The binder covers a partly hydrophobic surface of a response regulator from an unclassified Devosia. A helix rich in leucine and methionine and a neighbouring loop form the middle of this surface, and acidic residues lie at both ends.

Target sequence, possibly one domain of the protein: MMIPENCGVLVVEDEPLVALMIEDMLRDMGGAQIHVAHDQDSARASLEQHAPRLAVMDFNLGQNDSMSLVDACRGRGIAVIIASGYSADDLPLEVRTLPLLPKPFSFEQMSDAIAAALFGSGSA

Starting design, an 81-residue minibinder: PRRRARRFRRQLERLVRQFQLLQAFIAYKIRRFLRRLADSGRFGGFSGSDRDEFRELISLIDRYFRLFRRDLRDFLRDIFQ

The binder's first helix runs from target D14 and E15, across V18, M21 and P104, to D24 and D28. Its second helix lies against target L17 and L20. All structures and effects on binding are predictions from modelled interfaces, not measurements. Each variant is built on and compared with the baseline, the best design up to that point.

## Variant 1: positions 17, 28 and 67

Three replacements are made together: R to Y at position 17, Y to V at position 28 and L to I at position 67. The variant ranks far worse and is dropped. In the baseline, binder R17 rests on target G85, Y28 meets target D28 and F107, and L67 touches target L17. No reliable bound arrangement emerges for the variant, so the loss cannot be traced to one site.

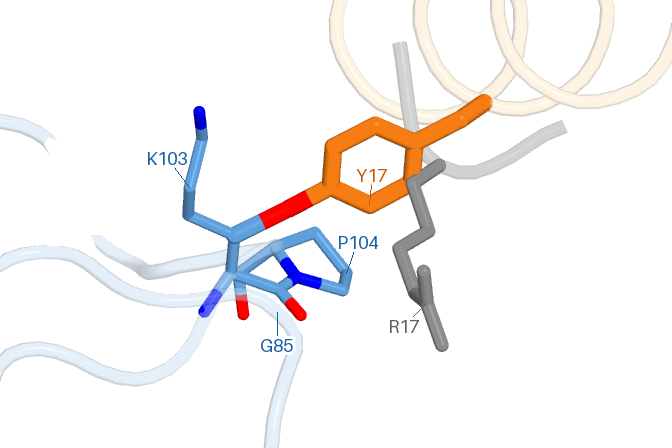
R to Y at binder position 17 near target G85, K103 and P104, with the old side chain gray, the new one orange and target residues blue. Throughout, dashed lines are the polar contacts of just the one model drawn; only those that persist from model to model count as bonds in the text.

## Variant 2: position 28

With only Y to I at position 28, the design ranks far worse, and the baseline stays. The tyrosine hydrogen-bonds to target D28 and lies against F107, whereas the isoleucine variant cannot be placed with confidence. A short, branched side chain probably lacks both the reach and the polar tip this site needs, which may also apply to the valine in variant 1.

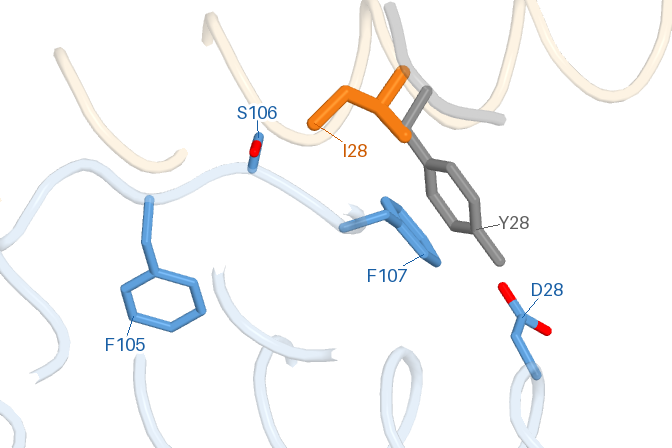
Y to I at binder position 28, with target D28, F105, S106 and F107.

## Variant 3: positions 17, 25 and 68

This variant combines R to K at position 17, F to L at position 25 and F to L at position 68. Predicted affinity is lower, and none is kept. Binder K17 hydrogen-bonds to the backbone of target G85, and L68 still touches target L17, but L25 holds target M21 and M25 without reaching D24. Elsewhere, binder R63 gains target L20, while L21 loses target V18 and Y28 loses target D28. Looser packing along the first helix may outweigh the gains.

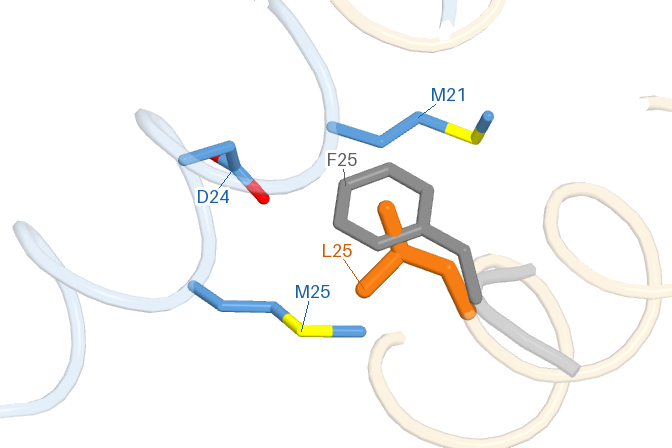
F to L at binder position 25, with target M21, D24 and M25.

## Variant 4: position 21

Replacing L with K at position 21 gives a design that ranks far worse and is set aside. The leucine sits among target V18, M21, P104 and F105, at the hydrophobic centre of the site. With lysine there is no dependable complex, plausibly because burying a charge among these residues is costly.

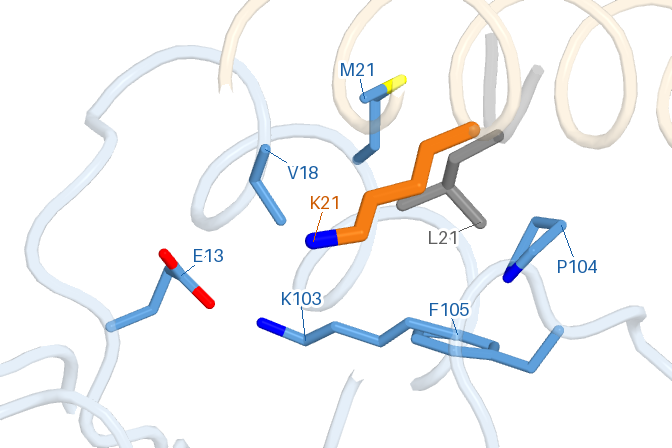
L to K at binder position 21, with target E13, V18, M21, K103, P104 and F105.

## Variant 5: position 64

Y to Q at position 64 makes predicted affinity much lower, so the tyrosine stays. From the second helix, its ring covers target L17, L20 and M21. The glutamine variant has no well-defined position on the target, suggesting that a polar amide is a poor cover for this nonpolar patch.

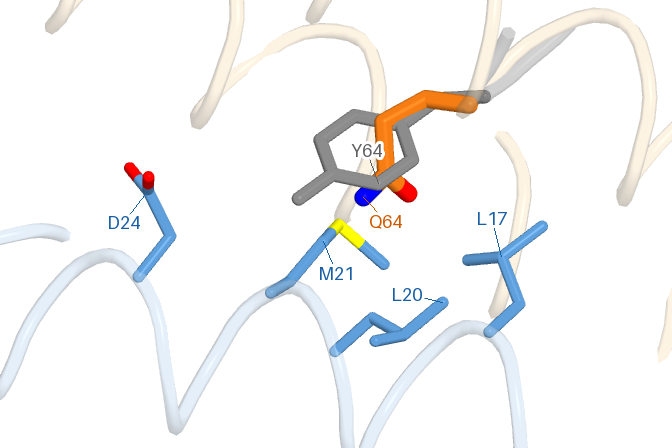
Y to Q at binder position 64, with target L17, L20, M21 and D24.

## Variant 6: position 48

After G to P at position 48, the ranking is essentially unchanged, and the replacement is not adopted. Neither residue makes lasting contact with the target. Proline restricts the backbone, but this spot in the second helix appears to tolerate it.

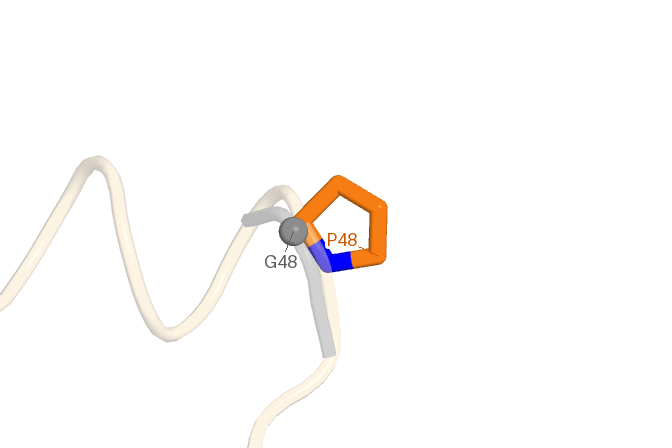
G to P at binder position 48, with no target residue near enough to draw.

## Variant 7: position 14

The replacement is R to Y at position 14. It ranks far worse and is discarded. The arginine forms salt bridges with target D14 and E15 and also leans on E15, while the tyrosine variant yields no trustworthy complex. A neutral ring cannot balance these neighbouring negative charges, so one end of the helix probably loses its anchor.

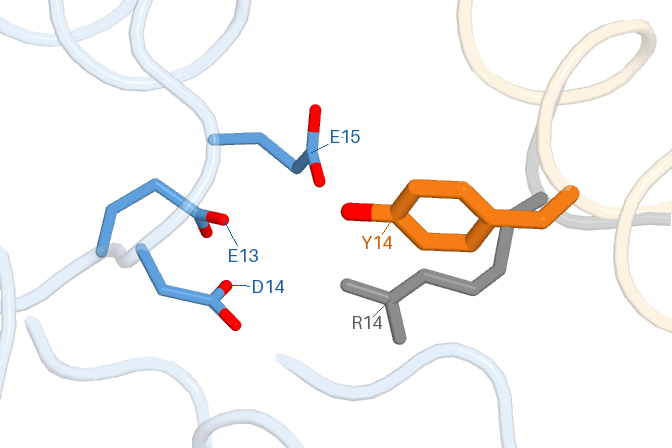
R to Y at binder position 14, with target E13, D14 and E15.

## Variant 8: position 21

With L to M at position 21, predicted affinity is higher, and this design becomes the baseline. The methionine keeps the leucine's contacts with target V18, M21, P104 and F105 and extends to K103. Like the lysine tried earlier, it is long and flexible, but it carries no charge, which likely lets it fill the hydrophobic centre without the same penalty.

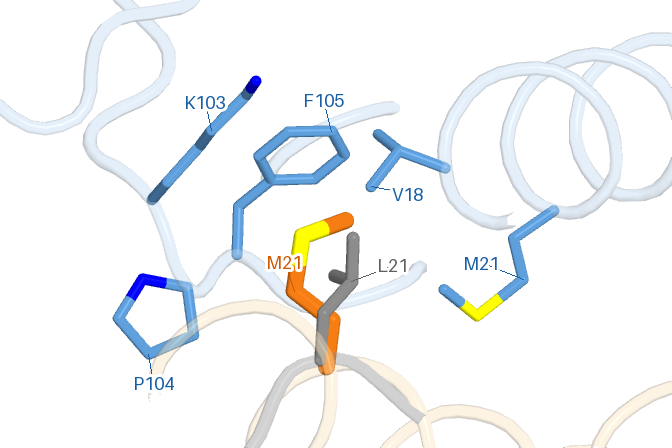
L to M at binder position 21, with target V18, M21, K103, P104 and F105.

## Variant 9: positions 28 and 65

Y to R at position 28 is paired with F to I at position 65. The pair ranks better, and both are carried forward. Binder R28 turns the hydrogen bond with target D28 into a salt bridge and still lies against F107, offering the length and polar tip that valine and isoleucine lack. Position 65 has no stable target contact either way, so the arginine is the likelier cause, though it is not tested alone. Elsewhere, binder L22 gains target L17, F25 loses target M25, and Y64 trades a hydrogen bond to target D24 for one to the L20 backbone.

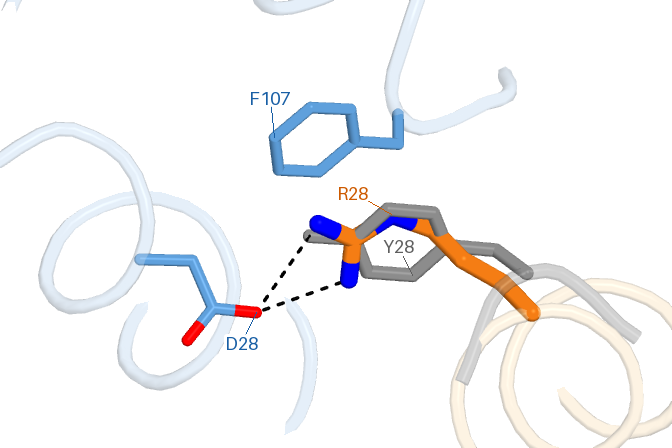
Y to R at binder position 28, with target D28 and F107.

## Variant 10: positions 22 and 68

Making L to F at position 22 together with F to L at position 68 produces a far worse ranking, and neither is retained. Binder F22 keeps target M21 but loses L17, which the smaller binder L68 now only grazes. Binder Y64 also loses its hydrogen bond to the target L20 backbone. Both replacements reduce the cover over target L17, a plausible cause, but their shares cannot be separated.

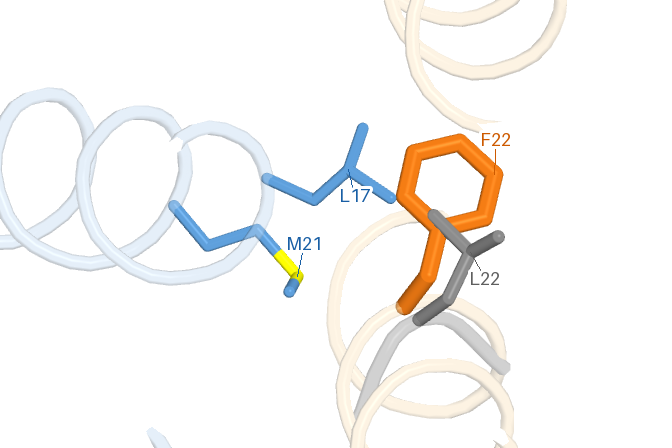
L to F at binder position 22, with target L17 and M21.

## Variant 11: position 18

Q to T at position 18 ranks better and enters the baseline. The glutamine hydrogen-bonds to target E15 and lies along it. Threonine preserves that bond and packs against target L17 and V18 instead. Its hydroxyl and methyl groups seem well matched to a spot where the acidic loop meets the hydrophobic helix.

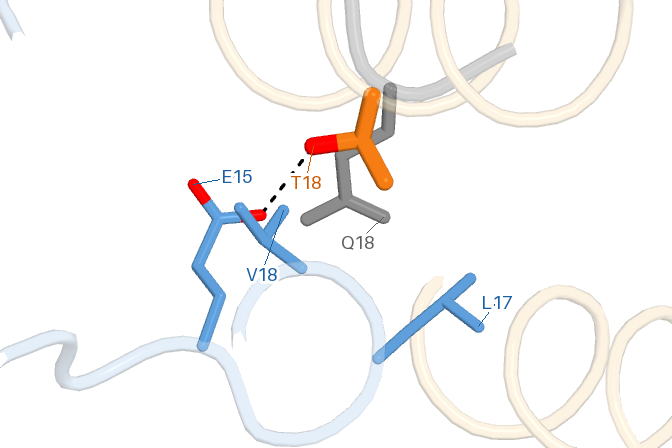
Q to T at binder position 18, with target E15, L17 and V18.

## Variant 12: positions 17, 25 and 72

Here the replacements are R to T at position 17, F to H at position 25 and L to V at position 72. Predicted affinity is about level, so the baseline stands. Binder T17 keeps target K103 and P104 but gives up G85. H25 retains the ring's contacts with target M21 and D24 and adds a hydrogen bond to D24, while position 72 stays off the interface. Binder R63 gains target L20 and Y64 bonds to target D24 again, but binder M21 loses target V18. These gains and losses may cancel.

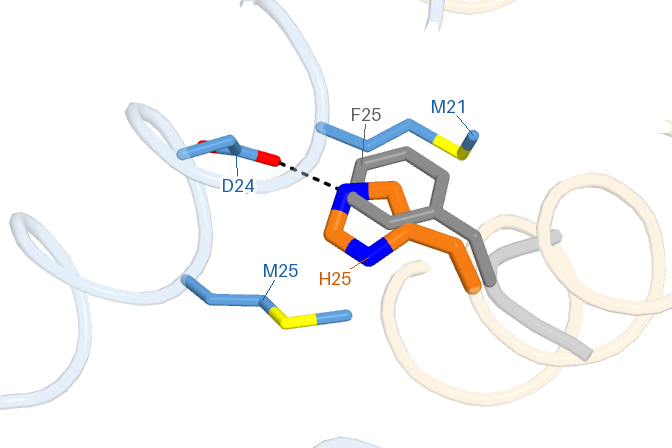
F to H at binder position 25, with target M21, D24 and M25.

## Variant 13: positions 17, 25 and 64

R to T at position 17 and F to H at position 25 return, now with Y to M at position 64. This combination ranks better, and all three join the baseline. Binder T17 behaves as in variant 12, and H25 again bonds to target D24 while also reaching M25. M64 covers target L17 and L20 but not M21, and unlike glutamine it keeps the position nonpolar. Binder L60 and R63 gain target L20 and K29 settles against target D24, although binder M21 loses target V18. The contrast with variant 12 points to the methionine, but the designs also differ at position 72.

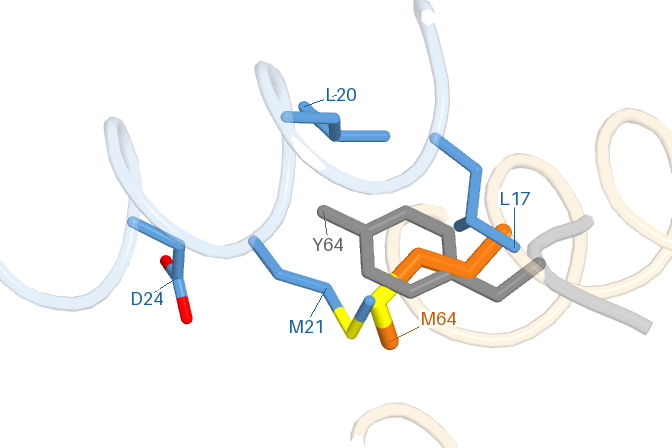
Y to M at binder position 64, with target L17, L20, M21 and D24.

## Variant 14: position 17

Reverting T to R at position 17 leaves the ranking much the same, and threonine is kept. The arginine regains target G85 alongside K103 and P104. That extra contact apparently matters little, and the threonine is unlikely to explain the previous gain.

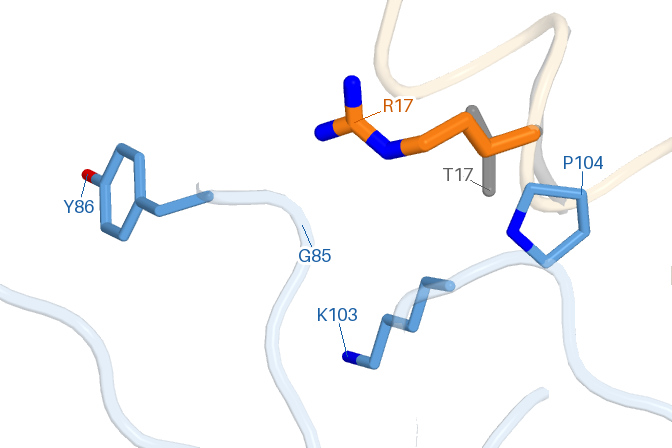
T to R at binder position 17, with target G85, Y86, K103 and P104.

## Variant 15: positions 10 and 29

For R to T at position 10 with K to P at position 29, predicted affinity is lower, and the baseline holds. Binder R10 only brushes target Y86, and T10 makes no lasting contact. K29 forms salt bridges with target D24 and D28, whereas P29 hardly reaches D24. Binder H25 shifts from target D24 to S106 and the F105 backbone, and binder M21 regains target V18. The lost salt bridges and a proline within the helix are likely causes, though position 10 may contribute.

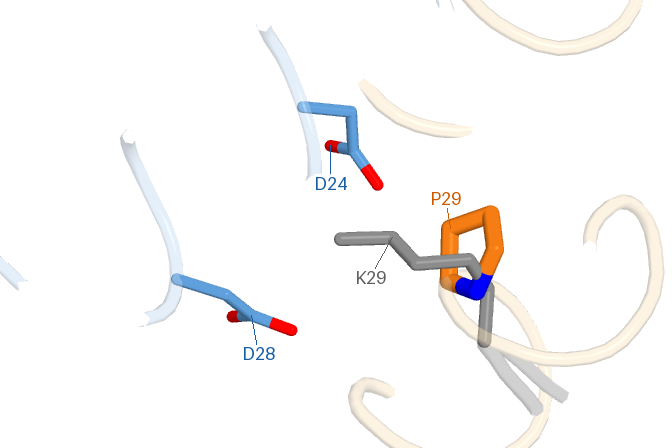
K to P at binder position 29, with target D24 and D28.

## Variant 16: positions 13 and 60

E to P at position 13 accompanies L to G at position 60. The design ranks worse and is not taken forward. Position 13 has no regular target contact before or after. Glycine at 60 removes the leucine's packing against target L20 and D24, and binder H25 loses target M25. Proline and glycine both tend to destabilize helices, so the cost could come from lost packing, a less stable fold or both.

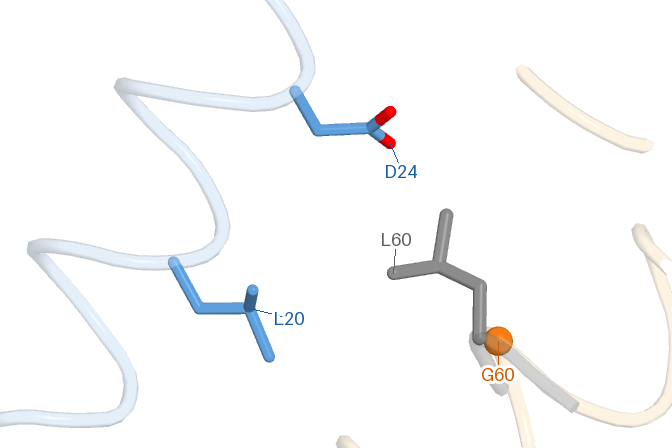
E to P at binder position 13 is not the focus of this view, which shows L to G at position 60 with target L20 and D24.

## The final design and the target's preferences

The best design overall is variant 13: PRRRARRFRRQLERLVTTFQMLQAHIARKIRRFLRRLADSGRFGGFSGSDRDEFRELISLIDRMIRLFRRDLRDFLRDIFQ

It ranks far better than the start and has a confidently modelled interface. Its new residues are T17, T18, M21, H25, R28, M64 and I65.

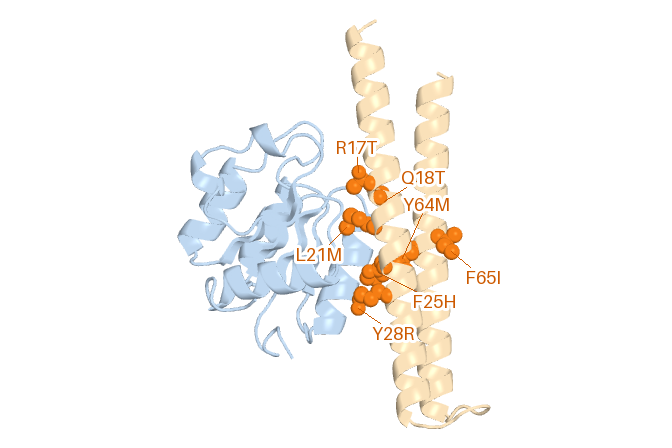
The whole final complex, with the target pale blue, the binder pale orange and side chains that differ from the start as orange spheres.

The predictions favor a hydrophobic centre flanked by positive charge. Binder position 21 suits an uncharged, flexible side chain against target M21, P104 and F105, with methionine ahead of leucine. Methionine or tyrosine at 64, together with L22, L60, L67 and F68, covers the patch around target L17 and L20. At one end, binder R14 pairs with target D14 and E15. At the other, binder R28, K29 and R32 meet target D28, with K29 also reaching D24. Between centre and ends, side chains that both pack and hydrogen-bond fit well: threonine at 18 beside target E15 and, on less direct evidence, histidine at 25 beside target D24. Position 17 accepts threonine or arginine.

The predictions disfavor a charge at 21, a polar amide at 64, a short branched residue at 28 and a neutral ring at 14. Less certainly, since these changes are tested only in combination, they argue against uncovering target L17, shrinking the ring at 25 to leucine, and putting proline or glycine in the helical stretches that cross the target.